The target is a VRR-NUC domain-containing protein.

Target sequence: MNKSEAQIMKEIEVAVSAAGHKIFRVNVGEGYLYRTQPTQATLDLENKRARWFKSGPPQGYSDLSGVAYPSGKAIFIECKTATGKPTLQQCVFLLAMLAAGANAGIARSSEEALAICEMTDDLRQKMGEYIHGWLVKLRQRGK

Starting minibinder sequence: SIREDFRLASRFFVRVLRKLSRENGIGLEPVAVFGEEDGEPVMNVYFVPLSDPERIEELRRLN

All structures and outcomes below are computed predictions, and none has been measured in an experiment.

## Mutant 1: Val42Tyr

The replacement is valine 42 to tyrosine, in the binder's second strand, where the valine rests against target Arg25. The binder carrying it is predicted to underperform the starting design, which remains the parent. The mutant cannot be placed reliably on the target, so its contacts are unknown. A compact, strand-favoring valine may fit beside Arg25 more easily than a large ring.

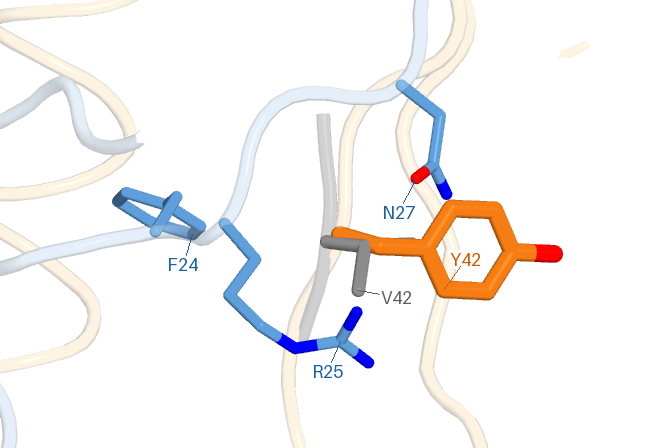
Valine 42 (gray) to tyrosine (orange), overlaid on the parent's pose, with target Phe24, Arg25 and Asn27 in blue. These views use one predicted model apiece and draw its polar contacts as dashes; the text counts only contacts that most of the models share.

## Mutant 2: Phe12Ala

Changing phenylalanine 12 to alanine removes a ring from the binder's first helix, where it contacts target Ala74. Predicted binding is greatly enhanced, and this mutant becomes the parent.

Ala12 meets both Val67 and Ala74 of the target, and the binder settles into a new position. Binder Ala9 gains target Val67, Phe13 gains Ser65, and Leu17 gains Met97. Binder Asp5 gives up its hydrogen bond to target Tyr69, and Phe13 leaves target Val26. The ring probably props the helix away from a surface that a methyl group can approach closely.

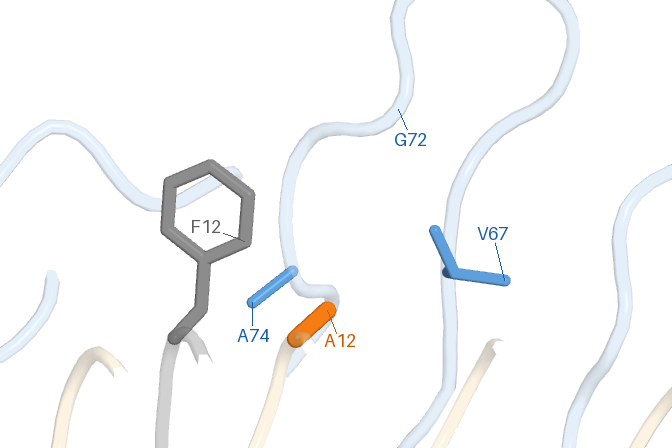
Phenylalanine 12 to alanine, with target Val67, Gly72 and Ala74.

## Mutant 3: Leu20Tyr

Farther along the same helix, the replacement is leucine 20 to tyrosine. The leucine lies against target Ala96, Met97 and Ala100. Modelled binding holds about level, and the parent is kept. Tyr20 retains only Ala96. Elsewhere, binder Phe13 and Val16 gain target Tyr61 and Ala102 respectively, while binder Tyr46 loses target Tyr32. These gains and losses may roughly cancel.

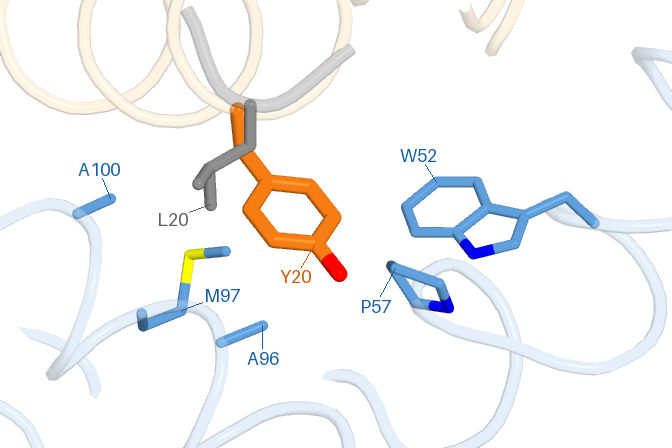
Leucine 20 to tyrosine, with target Trp52, Pro57, Ala96, Met97 and Ala100.

## Mutant 4: Leu8His

This mutant changes leucine 8 to histidine, at a first-helix position that only grazes target Val67. Against the target, the histidine form is predicted to perform far worse than the parent and is set aside.

His8 makes the same marginal contact, but the binder moves and its Tyr46 loses target Tyr32. The local contacts do not explain so large a drop. Histidine is more polar than leucine and less inclined to form a helix, so the cost may lie in the binder's own structure.

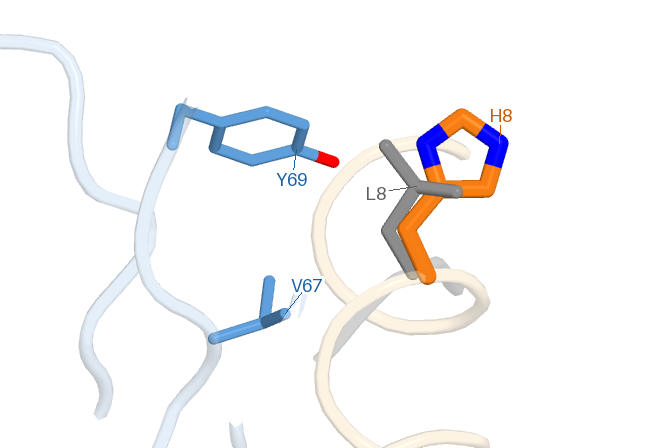
Leucine 8 to histidine, with target Val67 and Tyr69.

## Mutant 5: Asn24Glu

Replacing asparagine 24 with glutamate puts a negative charge at the end of the first helix, where the asparagine has no lasting contact with the target. The computed effect on binding is neutral, and the parent stays. Glu24 finds no partner either, which probably accounts for the tolerance. Binder Phe13 picks up target Tyr61 and binder Pro49 picks up target Tyr34, without evident benefit.

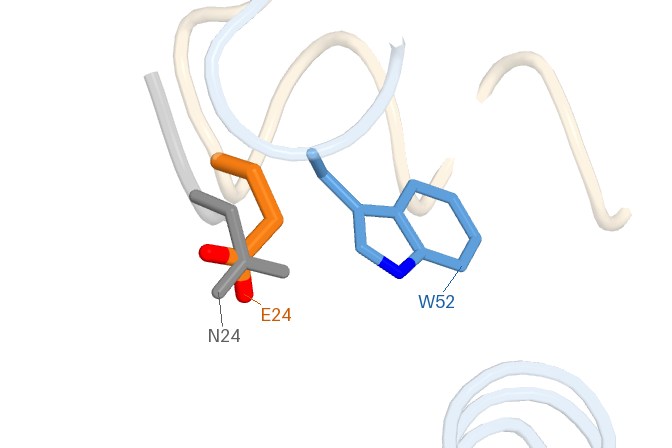
Asparagine 24 to glutamate, with target Trp52.

## Mutant 6: Glu37Asn

In the binder's first strand, the replacement is glutamate 37 to asparagine. The glutamate forms a salt bridge with target Arg25 and a hydrogen bond with target Asn27. Introducing asparagine sharply decreases predicted affinity, and the glutamate is retained. No dependable bound arrangement emerges. Asparagine is shorter and uncharged, so it cannot form the salt bridge and may also fall short of Asn27.

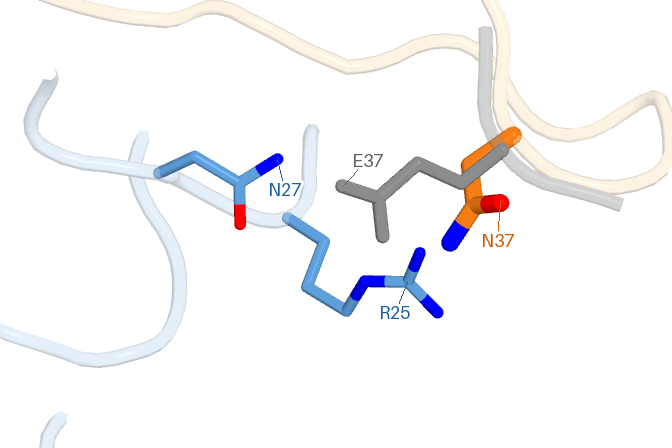
Glutamate 37 to asparagine, overlaid on the parent's pose, with target Arg25 and Asn27.

## Mutant 7: Leu50Tyr

The change of leucine 50 to tyrosine falls in the loop after the second strand, where the leucine does not consistently touch the target. The binder with this replacement underperforms the parent in predicted binding and is dropped. Tyr50 is no more engaged, and binder Phe13 gains target Tyr61. The contacts leave the decline unexplained.

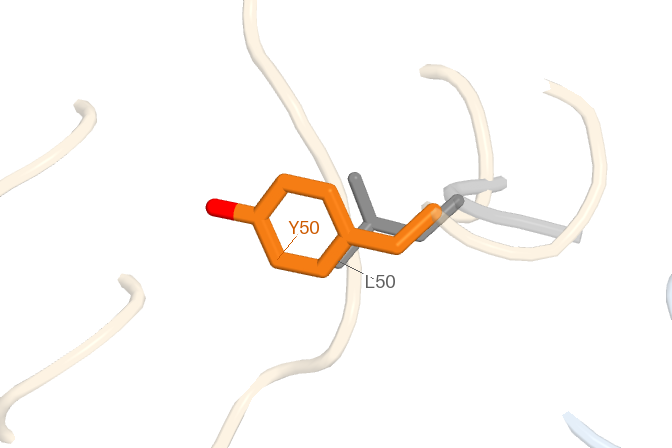
Leucine 50 to tyrosine, with no target residue near enough to draw.

## Mutant 8: Ile2Val

At the start of the first helix, isoleucine 2 to valine trims one carbon from a side chain that leans on target Phe24. Modelled binding is enhanced, and the mutant becomes the parent, now carrying Val2 and Ala12. Val2 still touches Phe24, and no other contact changes. The smaller side chain may sit more comfortably there, though the contacts alone do not show why it helps.

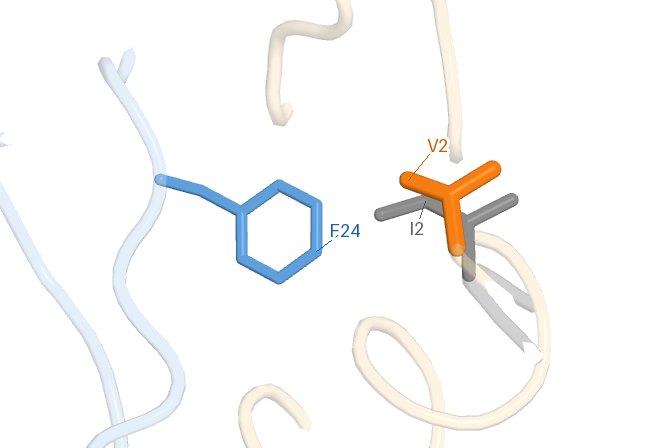
Isoleucine 2 to valine, with target Phe24.

## Mutant 9: Leu20Tyr with Val2

Leucine 20 to tyrosine is now made in the Val2 parent, whose leucine touches target Met97 and Ala100. Predicted binding worsens, so Leu20 stays.

Tyr20 contacts target Ala96 and Met97 but not Ala100. The binder is displaced, and its Pro49 takes over from Ile26 against target Trp52. The ring seems to need adjustments elsewhere, whose cost may depend on the parent, since the same replacement is neutral in mutant 3.

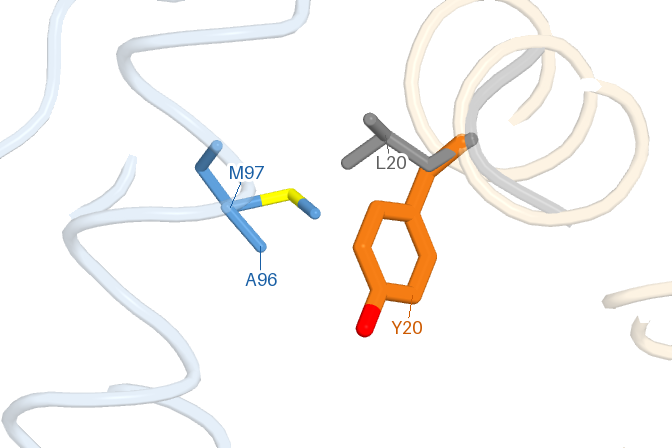
Leucine 20 to tyrosine, with the parent overlaid on the mutant's pose beside target Ala96 and Met97.

## Mutant 10: Phe47Gln

The replacement is phenylalanine 47 to glutamine, in the second strand. The ring sits among target Val28, Pro58 and Tyr61. The glutamine form is computed to perform far worse than the parent and is not kept. Its placement on the target is too uncertain to assign contacts. A flexible, polar amide is probably a poor substitute for a broad aromatic face in this hydrophobic patch.

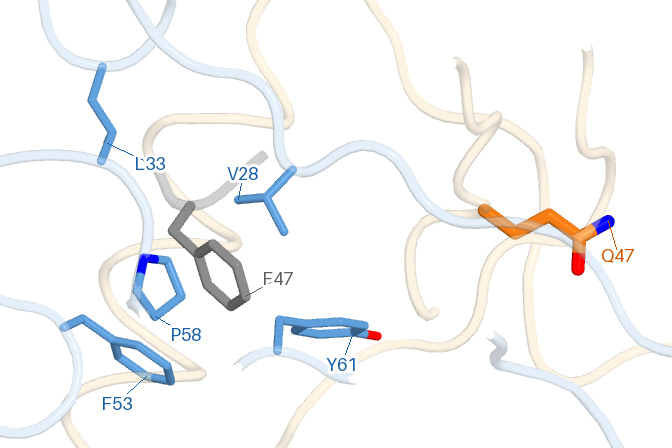
Phenylalanine 47 to glutamine, overlaid on the parent's pose, with target Val28, Leu33, Phe53, Pro58 and Tyr61.

## Mutant 11: Leu20Phe

Changing leucine 20 to phenylalanine puts a ring without a hydroxyl where the first helix meets target Met97 and Ala100. The predicted effect on binding is unfavorable, and the parent stands.

Phe20 reaches target Trp52, Ala96 and Met97, and binder Val16 gains target Ala102, so added contacts need not mean a better design. Like both tyrosine mutants, this one loses Ala100. Leucine's shape may suit this target helix better than a flat ring, with or without a hydroxyl.

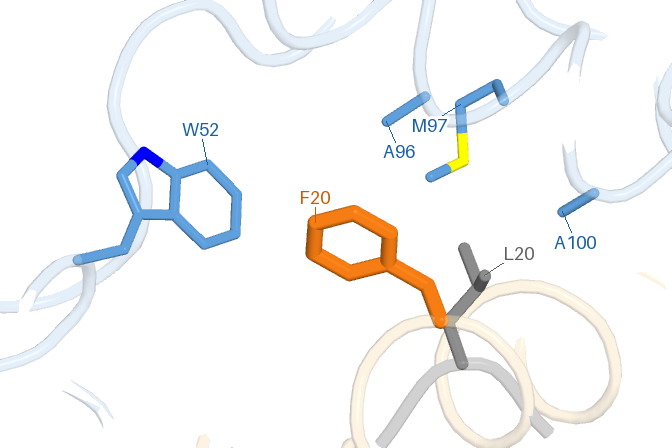
Leucine 20 to phenylalanine, with target Trp52, Ala96, Met97 and Ala100.

## Mutant 12: Ile26Leu

In the loop after the first helix, isoleucine 26 to leucine moves the branch point of a side chain that contacts target Trp52 and Phe53. Introducing leucine greatly decreases expected affinity, and Ile26 is kept. Leu26 maintains neither contact and finds no other. The two residues are alike in size and hydrophobicity, so their different shapes may alter how this parent's loop lies.

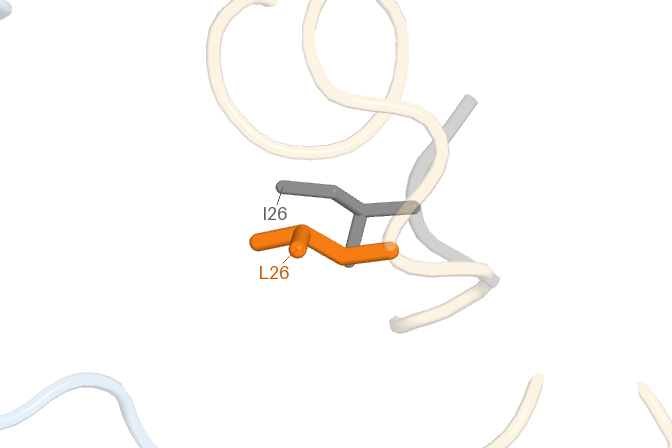
Isoleucine 26 to leucine, with the parent overlaid on the mutant's pose and no target residue near enough to draw.

## Mutant 13: Phe13Val

In the middle of the first helix, the replacement is phenylalanine 13 to valine. The ring touches target Ser65 and Phe76. Predicted binding improves greatly, and Val13 joins Val2 and Ala12 in the new parent.

Val13 keeps both contacts and adds target Gly66. Binder Val45 gains target Tyr61, while binder Val2 and Ile26 lose target Phe24 and Trp52 respectively. As at position 12, a smaller nonpolar side chain probably lets the helix lie more snugly on the target's strands.

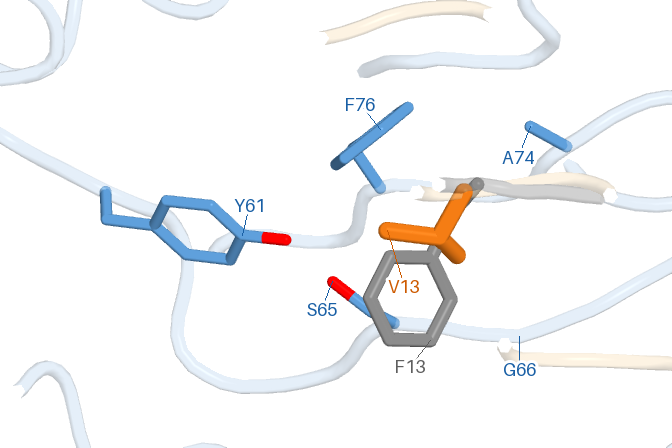
Phenylalanine 13 to valine, with target Tyr61, Ser65, Gly66, Ala74 and Phe76.

## Mutant 14: Val48Tyr

This mutant changes valine 48 to tyrosine, at a second-strand position with no persistent partner on the target. The tyrosine form is predicted to bind worse than the parent and is discarded. Tyr48 reaches target Tyr32, but its neighbor Phe47 loses target Tyr61. The new contact may come at the expense of a more useful one.

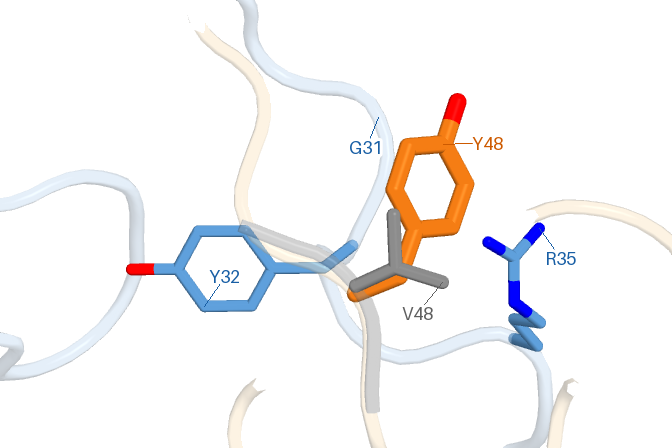
Valine 48 to tyrosine, with the parent overlaid on the mutant's pose beside target Gly31, Tyr32 and Arg35.

## Mutant 15: Ile26Asp

Isoleucine 26 to aspartate brings a charge into the loop after the first helix. In this parent the isoleucine touches target Pro57. The computed verdict on binding is neutral, and the parent is unchanged.

Asp26 makes no sustained contact with the target, while binder Val2 regains target Phe24. The contrast with mutant 12 may reflect the different parents: here Ile26 is already away from Trp52 and Phe53, leaving less to lose.

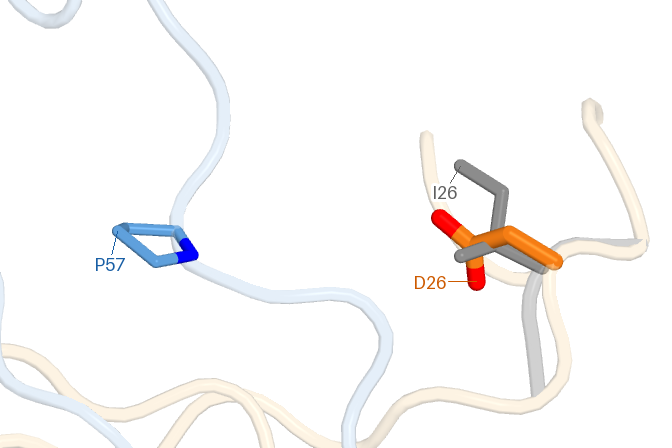
Isoleucine 26 to aspartate, with target Pro57.

## Mutant 16: Met43Thr

The replacement is methionine 43 to threonine, in the second strand. The methionine side chain lies against target Phe24, and its backbone forms hydrogen bonds with the backbone of target Arg25 and Asn27. Introducing threonine steeply decreases predicted affinity, so Met43 stays.

The backbone bonds survive, but the Phe24 contact disappears, the binder changes position, and its Val45 loses target Tyr61. Threonine is probably too short and polar to supply the packing that accompanies this strand pairing.

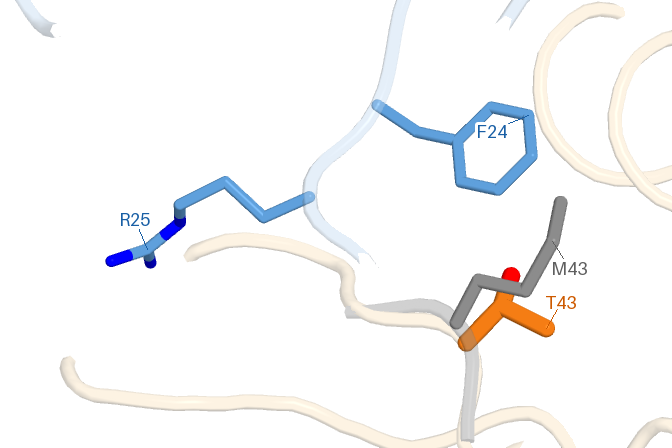
Methionine 43 to threonine, with the parent overlaid on the mutant's pose beside target Phe24 and Arg25.

## The resulting design

The best design in the series is mutant 13, which combines isoleucine 2 to valine, phenylalanine 12 to alanine and phenylalanine 13 to valine. It is predicted to bind far better than the start, and its interface is modelled with confidence.

Final sequence: SVREDFRLASRAVVRVLRKLSRENGIGLEPVAVFGEEDGEPVMNVYFVPLSDPERIEELRRLN

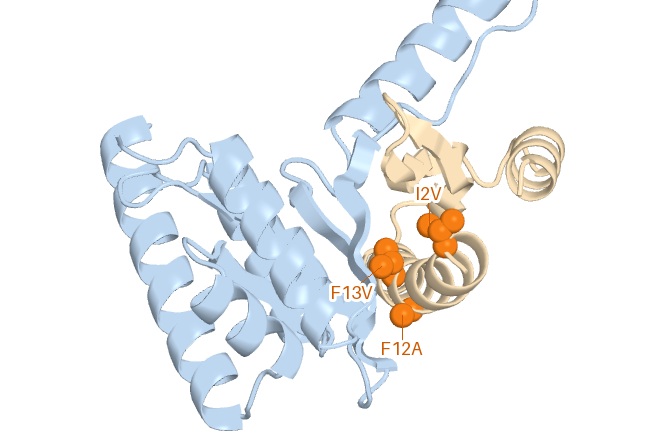
The whole final complex, with the target pale blue, the binder pale orange and the side chains that differ from the start as orange spheres.

## What the predictions favor

The predictions favor a first helix with small nonpolar side chains facing the target's strands. Binder Ala9, Ala12 and Val13 together cover target Phe24, Ser65, Gly66, Val67, Ala74 and Phe76, and phenylalanine at 12 or 13 is strongly disfavored. Binder Val16, Leu17 and Leu20 extend this face to target Met97, with aromatic rings at 20 doing no better than leucine and usually worse. Valine is preferred to isoleucine at 2.

Along the strands, the backbone of binder Met43 and Val45 pairs with target Arg25, Asn27 and Gly29. Around that pairing, the predictions favor a long acidic side chain at 37 for target Arg25 and Asn27, a compact one at 42, a long hydrophobic one at 43 for target Phe24, and an aromatic ring at 47 for target Val28, Phe53, Pro58 and Tyr61. Salt bridges also join binder Asp5 to target Lys22 and binder Glu58 to target Arg35, though no mutant probes them.

The changes to avoid are the shorter or polar substitutes tried at 37, 43 and 47, tyrosine at 42, 48 or 50, and histidine at 8, even though several of these positions have little contact with the target. At 26, isoleucine appears worth keeping wherever the loop lies against target Trp52 and Phe53.